Side-chain swaps in a nanobody against a bacterial VRR-NUC domain-containing protein

An exposed leucine on a helix stood out at this site on the target, a bacterial VRR-NUC domain-containing protein, because the starting nanobody met it with CDR1, CDR3 and framework residues at once. All structures were computed, as was every verdict on whether a swap helped, hurt or maintained binding; nothing was measured.

Target sequence: MSVPIIPTEHQEQSLVIQYCNLRKIPIFHIPNGSYKSLTARIKSKKEGLKAGVPDLMIPVAKGNYHGLFIEMKRVKNSKVSVQQLKWIELLNKQGYKAIVCYGSSAAIKEIEEYIKEK

Starting nanobody: QWQLVESGGGLVQAGGSLRLSCTASGFTVSNYTSGWYRQTAGNEREWVAAILTPGLTYYADSVKGRFTISRDNAKNTVYLQMNSLKPEDTAVYYCAAVIRVGGSPFKFKKYWGQGTPVTVSS

Co-folded model of the target and the binder:
């Protein structure tokens, strides 16, 4: 018996980054978790790492938006946390476009639509 | 030692077809996102098509339905099949690949081939 392979969130995120690099679309990853030890967790939080901040940022202004934030989720068996929803709401209120994307295909579609905006 | 070499460009009449090839050496092309750009004189390079590591394909609106990007892993080669060619498709076509650099999971570098010229006459 085999279990269907569903790409991890990290794999989906990596595909989006690679696509944007190929397309010459500015994009960067925002660290927001993944602690190896208690000491590293404390240091990261003291340096300003915040849970729930979206994973990706495209610093390109379009229309009335100051930029695009993307919370990456795997296609199946993923949930958006309360902290993630709070950050998304804040960013949208502050004039950013902040969205949740399930899988790299959805994210790439949203990025292309955003970049085409005037 | 990373190298991308394009071939298959030439002169073709409008409505015709060409297949461009991009052969990689020094790396396995299927492990990385690759694609095609094109450039006309006096303009920036324009993205044409991309193929991602799992095989997903994406196209610029101007070529959608006419161009097909594909990959032959045995030949370590990426192709661009160009059908229903128009004079507006005249350009130098460049292959590109995005590869991880220096072992860092988030540091990528884009490599370019030398380009292969395509001229579509009316």
């Amino acid at each position: 018996m085999s279990v269907p392979i569903i790409p991890t969130e990290h794999q989906e995120q990596s595909l989006v980054i690679q696509y944007c690099n190929l397309r010459k679309i500015p994009i960067f990853h925002i660290p927001n978790g993944s602690y190896k030890s208690l000491t590293a967790r404390i240091k990261s939080k003291k340096e300003g790492l915040k849970a729930g901040v979206p994973d990706l940022m495209i610093p390109v202004a379009k229309g009335n938006y100051h930029g695009l934030f993307i919370e990456m989720k795997r296609v199946k068996n993923s949930k958006v946390s309360v902290q993630q929803l709070k950050w998304i709401e804040l960013l949208n209120k502050q004039g950013y476009k902040a969205i949740v994307c399930y899988g790299s295909s959805a994210a790439i579609k949203e990025i292309e639509e955003y970049i085409k905006e005037k | 030692q990373w190298q991308l070499v394009e071939s298959g460009g030439g002169l073709v009449q409008a409505g015709g077809s060409l297949r461009l090839s991009c052969t990689a050496s020094g790396f396995t092309v299927s492990n990385y996102t690759s694609g095609w750009y094109r450039q006309t004189a006096g303009n920036e390079r324009e993205w044409v098509a991309a193929i991602l590591t799992p095989g997903l394909t994406y196209y610029a609106d101007s070529v959608k339905g006419r161009f097909t990007i594909s990959r032959d892993n045995a030949k370590n080669t990426v192709y661009l099949q160009m059908n229903s060619l128009k004079p507006e498709d005249t350009a130098v076509y460049y292959c590109a690949a995005v590869i991880r650099v220096g072992g860092s999971p988030f540091k990528f570098k884009k490599y370019w081939g030398q380009g292969t010229p395509v001229t579509v006459s009316s």

Residues are numbered sequentially along each chain, not by an antibody scheme. The leucine was the target's Leu22, and it shared its helix with Leu15, Ile17, Gln18, Tyr19, Asn21 and Arg23. The nanobody's CDR2 also reached a second helical patch around the target's Ser104, Ser105 and Ile108. Each round made one swap in the nanobody and was compared with the parent, meaning the best design up to that point.

1. Val98 to His, in CDR3, was predicted to impair binding severely. The valine had rested against the target's Asn21 and Leu22, whereas the histidine variant could not be placed reliably on the target. A larger, more polar ring probably fitted poorly where a compact hydrophobic group had met the leucine. The starting design remained the parent.

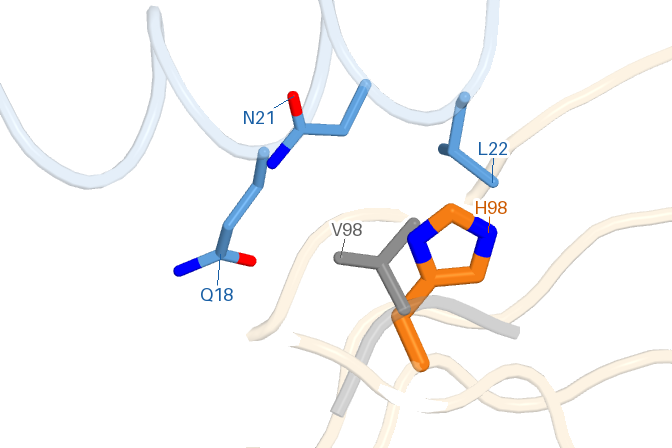
Val98 to His beside target Gln18, Asn21 and Leu22, with the old side chain in gray, the new one in orange and target residues in blue. Only one of the repeated predictions is pictured each time, with dashes for its possible hydrogen bonds; the discussion ignores those that don't recur across predictions.

2. Tyr58 to Phe, in CDR2, ranked about level with the parent and was not carried forward. Both rings lay against the target's Tyr19 and Ile108, but phenylalanine lacked the hydroxyl that had hydrogen-bonded to Ser105. That suggested the bond contributed little.

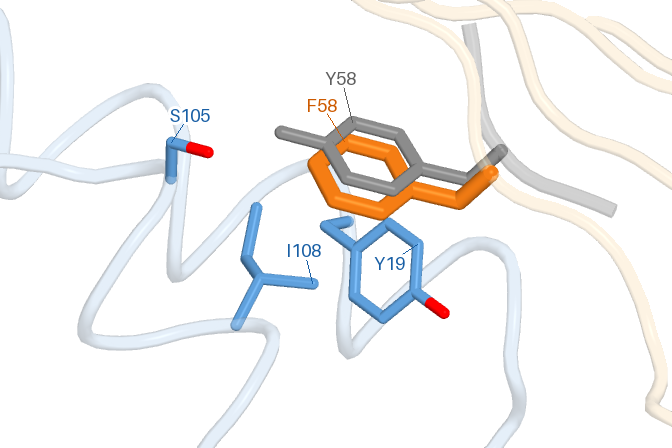
Tyr58 to Phe, shown with target Tyr19, Ser105 and Ile108.

3. Tyr58 to Thr underperformed badly in silico and was dropped. No dependable arrangement of the complex emerged. Threonine offered a hydroxyl but was presumably too short to replace the ring against the target's Tyr19 and Ile108. Read alongside the phenylalanine result, this pointed to the ring as the useful part of the tyrosine.

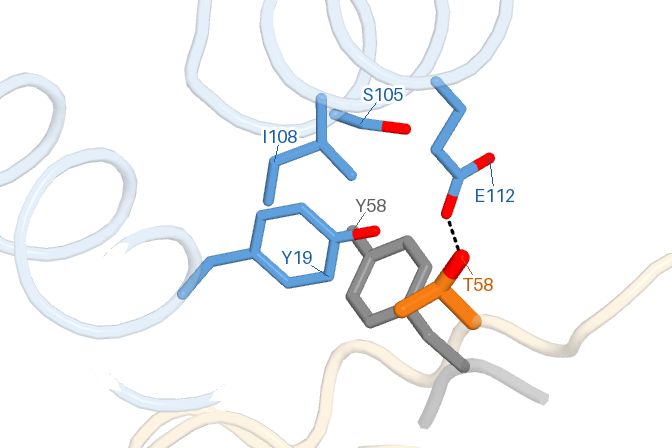
Tyr58 to Thr near target Tyr19, Ser105, Ile108 and Glu112.

4. Phe106 to Tyr, in CDR3, was predicted to be tolerated without any real gain, so the parent stayed. Phenylalanine had touched the target's His10 and His29, while tyrosine kept only His29. Apparently the position could accommodate an extra hydroxyl, and the His10 contact was dispensable.

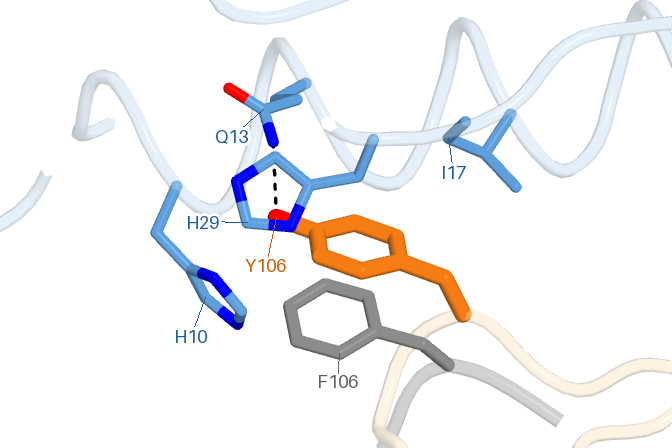
Phe106 to Tyr among target His10, Gln13, Ile17 and His29.

5. Thr33 to Leu, in CDR1, ranked lower and was set aside. The threonine had hydrogen-bonded to the target's Gln18 and nestled against both Gln18 and Leu22. With leucine, the nanobody's placement became uncertain. Either the added bulk or the missing hydroxyl could have been responsible, and this round alone could not separate them.

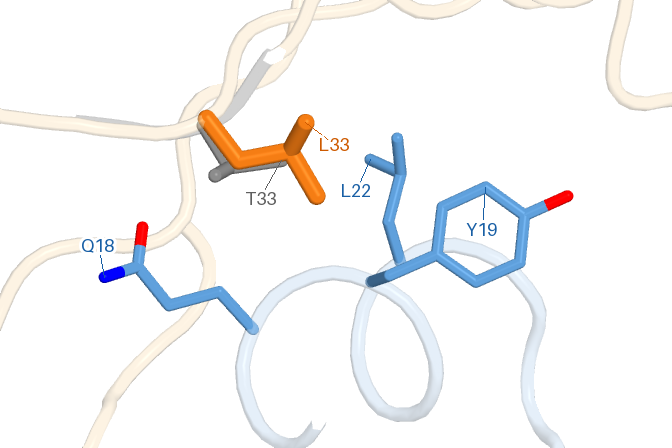
Thr33 to Leu facing target Gln18, Tyr19 and Leu22.

6. Leu56 to Arg, in CDR2, was predicted to improve binding, and this variant became the parent. Leucine had only grazed the target's Ser104 and Ser105, but arginine hydrogen-bonded to both. A long side chain tipped with hydrogen-bond donors seemed a better match for these small polar residues. Elsewhere, the nanobody's framework Trp47 lost its contact with the target's Tyr19.

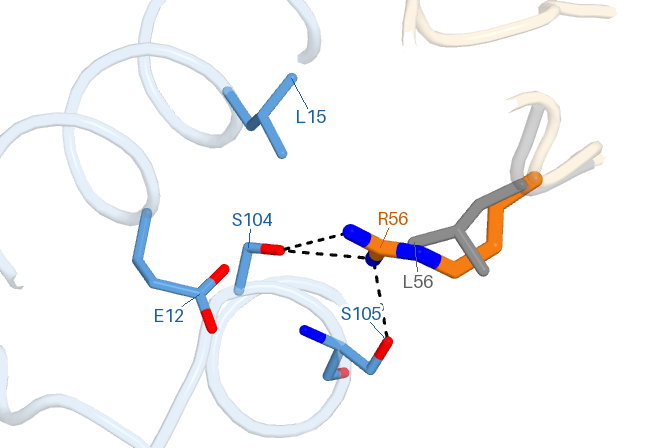
Leu56 to Arg alongside target Glu12, Leu15, Ser104 and Ser105.

7. Arg56 to Asn underperformed the new parent in silico, so arginine stayed. The bonds to the target's two serines gave way to a glancing touch on Ser105. Asparagine can also donate hydrogen bonds, but it probably lacked the reach. The nanobody's Tyr37 and Phe106 also lost contact with the target's Lys24 and His10, respectively.

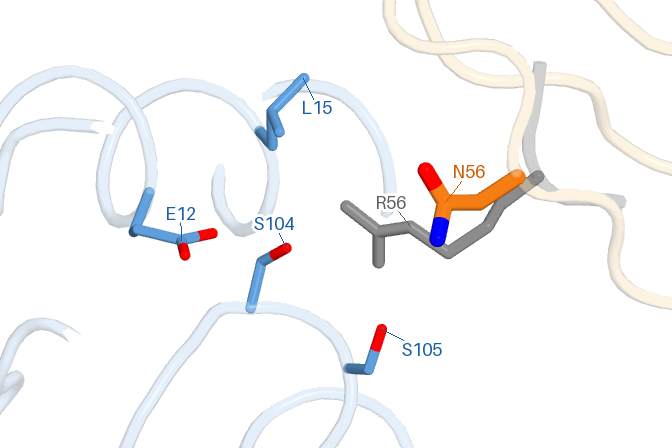
Arg56 to Asn, with target Glu12, Leu15, Ser104 and Ser105.

8. Arg56 to Ser was predicted to be damaging and was not kept. Serine found no lasting contact with the target, and the same Tyr37 and Phe106 contacts disappeared. The nanobody's Trp47 returned to the target's Tyr19, and its Tyr58 picked up a hydrogen bond to Ser105 that the parent lacked, but these apparently did not compensate. Polarity without length again looked insufficient.

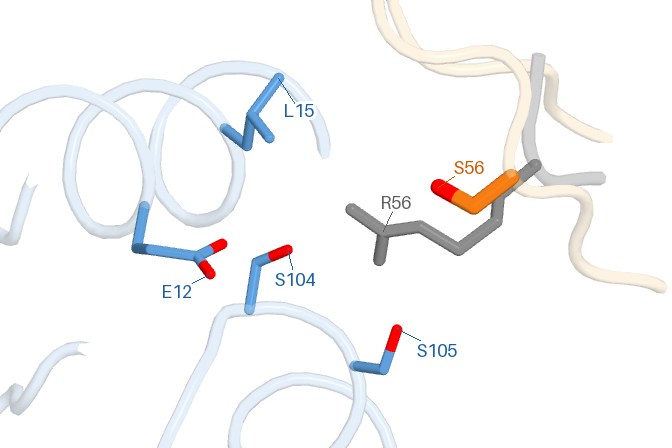
Arg56 to Ser near target Glu12, Leu15, Ser104 and Ser105.

9. Thr33 to Val left predicted binding essentially unchanged, and the parent kept its threonine. Valine, which has nearly the same shape, still sat against the target's Gln18 and Leu22, although the parent's side-chain and backbone hydrogen bonds to Gln18 were gone. Fit therefore seemed more important here than hydrogen bonding, making size or shape the likelier problem with leucine.

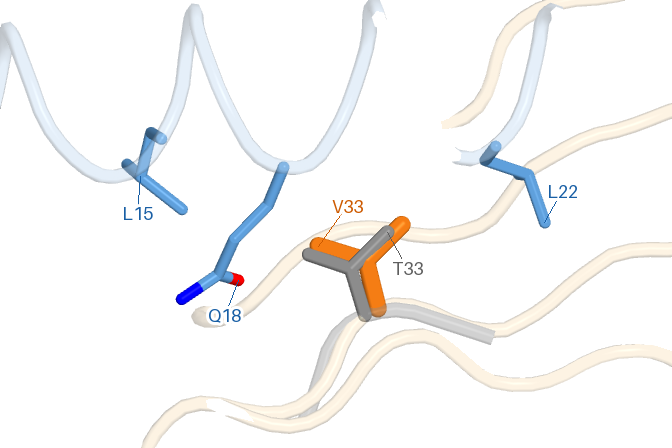
Thr33 to Val beside target Leu15, Gln18 and Leu22.

10. Gly35 to Met, in CDR1, ranked far lower and was discarded. Glycine had only brushed the target's Leu22, and the variant gave no convincing model of the complex. Although a faint contact can look like room to grow, the absence of a side chain may have been what let the helix come close.

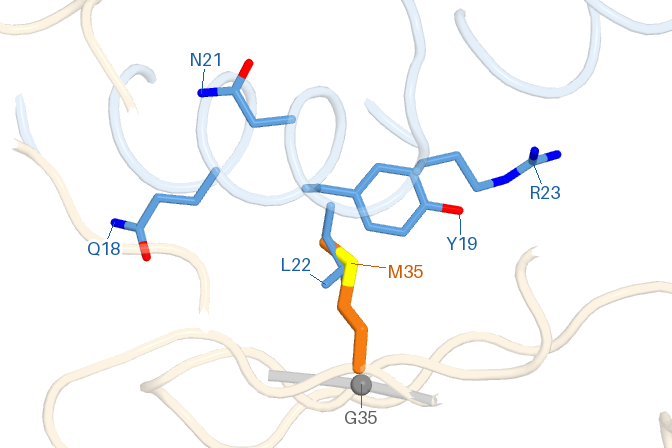
Gly35 to Met, overlaid on the parent's pose, with target Gln18, Tyr19, Asn21, Leu22 and Arg23.

11. Tyr58 to Arg was predicted to be highly damaging, leaving the parent in place. The tyrosine had leaned on the target's Tyr19 and Ile108, and with arginine the binding geometry could not be settled. A flexible, charged chain was probably a poor substitute for an aromatic ring on this hydrophobic patch, even though it had suited the serines nearby.

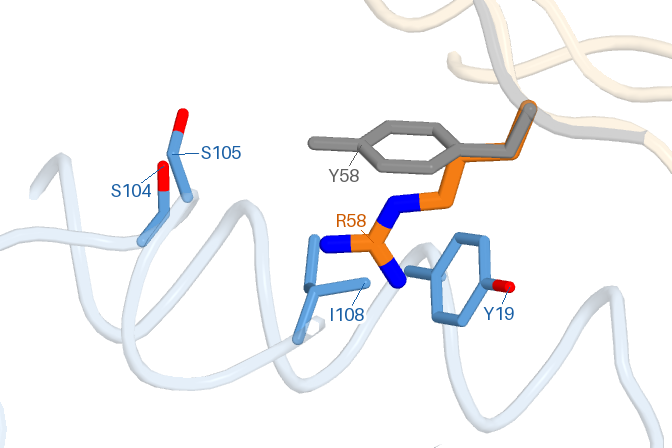
Tyr58 to Arg, superimposed on the parent's pose, near target Tyr19, Ser104, Ser105 and Ile108.

12. Leu52 to Tyr, in CDR2, underperformed by a wide margin in silico and was rejected. Leucine had made a hydrophobic contact with the target's Leu15, but the tyrosine variant had no trustworthy placement. Its longer, rigid ring may have crowded the helix, though a lone substitution could not establish that.

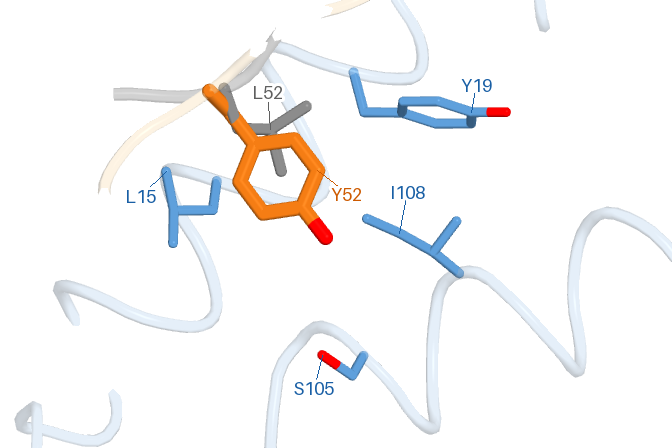
Leu52 to Tyr, laid onto the parent's pose, with target Leu15, Tyr19, Ser105 and Ile108.

13. Thr33 to Asn ranked far below the parent and went no further. Threonine's contacts with the target's Gln18 and Leu22 were replaced by an ill-defined interface. Asparagine could in principle have hydrogen-bonded, but it lacked the methyl group and branched beta carbon shared by threonine and valine. That compact shape looked like the feature this position needed.

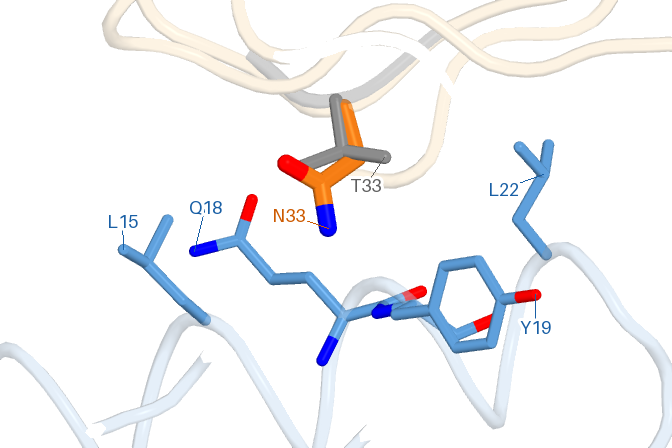
Thr33 to Asn, overlaid on the parent's pose, beside target Leu15, Gln18, Tyr19 and Leu22.

14. Val98 to Glu was predicted to impair binding greatly, so valine stayed. In this parent it had fitted against the target's Gln18, Asn21 and Leu22, while glutamate left the complex without a reliable structure. Burying a carboxylate beside a leucine would cost it its surrounding water, a plausible reason for the drop.

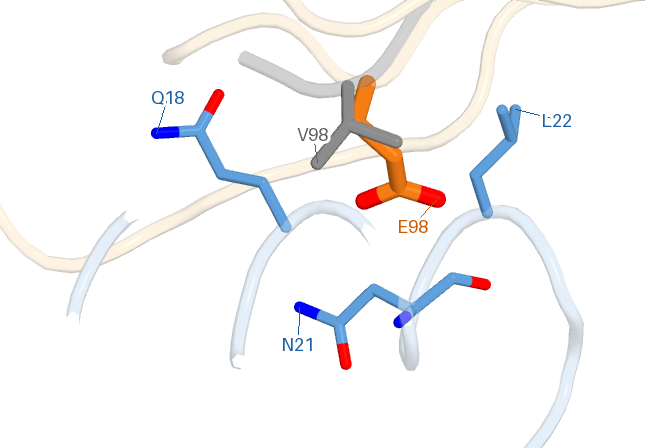
Val98 to Glu facing target Gln18, Asn21 and Leu22.

15. Thr53 to Pro, in CDR2, outperformed the parent in silico and was carried forward alongside Arg56. Threonine had merely skimmed the target's Leu15 and Gln18. Proline settled against Leu15, joining the nanobody's Leu52 and Pro54 around that side chain. Its nonpolar ring probably suited the leucine better, and it may also have stiffened the loop in a useful shape.

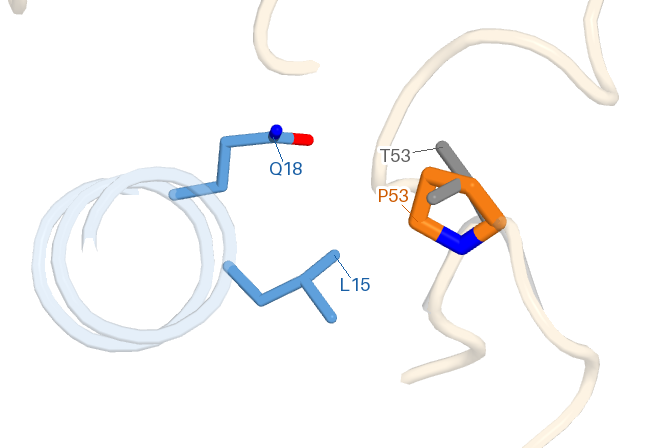
Thr53 to Pro next to target Leu15 and Gln18.

16. Val98 to Tyr ranked much lower and was not adopted. Valine had been tucked against the target's Asn21 and Leu22, and no credible docking emerged with tyrosine. Histidine, glutamate and tyrosine differ in charge and shape, but all are larger and more polar than valine, which suggested a tight space best filled by a small hydrophobic group.

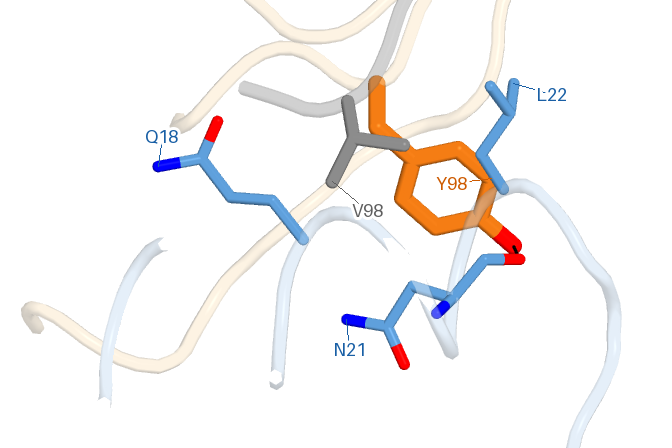
Val98 to Tyr, shown with target Gln18, Asn21 and Leu22.

17. Lys110 to Thr, in CDR3, was predicted to be advantageous and was kept. Lysine had hydrogen-bonded to the backbone of the target's Asn21 and Leu22 and lain against Leu22. Threonine scarcely reached Asn21, and the nanobody's Tyr37 also lost its packing against Leu22, so the contacts did not explain the gain. Relief of charge repulsion was one possibility, since Lys110 had been close to the target's Lys24 in the starting design.

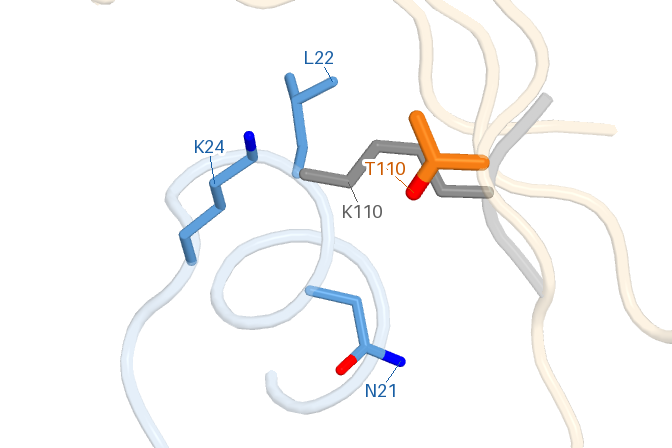
Lys110 to Thr near target Asn21, Leu22 and Lys24.

The best design overall combined Leu56 to Arg, Thr53 to Pro and Lys110 to Thr. It ranked far higher than the start, and its interface was predicted with moderate confidence.

Final nanobody: QWQLVESGGGLVQAGGSLRLSCTASGFTVSNYTSGWYRQTAGNEREWVAAILPPGRTYYADSVKGRFTISRDNAKNTVYLQMNSLKPEDTAVYYCAAVIRVGGSPFKFKTYWGQGTPVTVSS

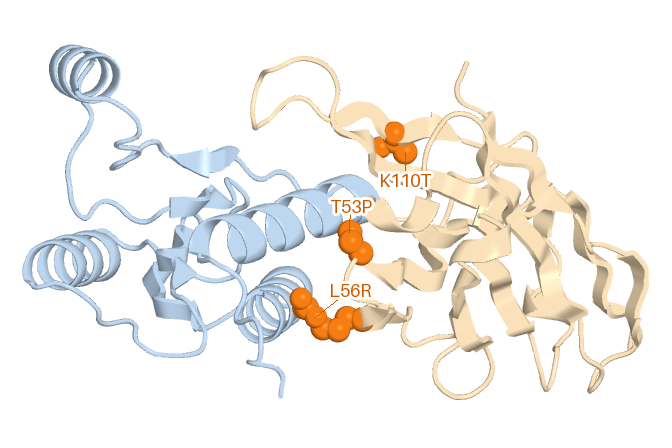
The whole final complex, with the target in pale blue, the nanobody in pale orange and the side chains that differ from the start as orange spheres.

Against this target, the predictions favored compact side chains along the Leu22 helix. That meant threonine or valine at nanobody position 33 and valine at 98, both facing the target's Gln18 and Leu22, with glycine retained at 35. The target's Leu15 was best served by the nonpolar CDR2 cluster of Leu52, Pro53 and Pro54. At the second patch, the predictions favored an aromatic ring at 58, either tyrosine or phenylalanine, over the target's Tyr19 and Ile108, and the long reach of arginine at 56 toward Ser104 and Ser105. Either ring also served at 106 against the target's His29, and threonine was preferred to lysine at 110.

Several unchanged nanobody residues completed the modelled interface, though their importance went untested. Tyr37 hydrogen-bonded to the backbone of the target's Leu22, Trp47 met Arg23, Trp112 met Lys24, Phe108 covered Ile17 and Gln18, and Asp61 formed a salt bridge with Lys116.

The predictions argued against methionine at nanobody position 35, tyrosine at 52, larger polar side chains at 98, leucine or asparagine at 33, short polar residues at 56, and losing the ring at 58. At positions 33 and 58, they favored preserving the side chain's shape over preserving its ability to hydrogen-bond.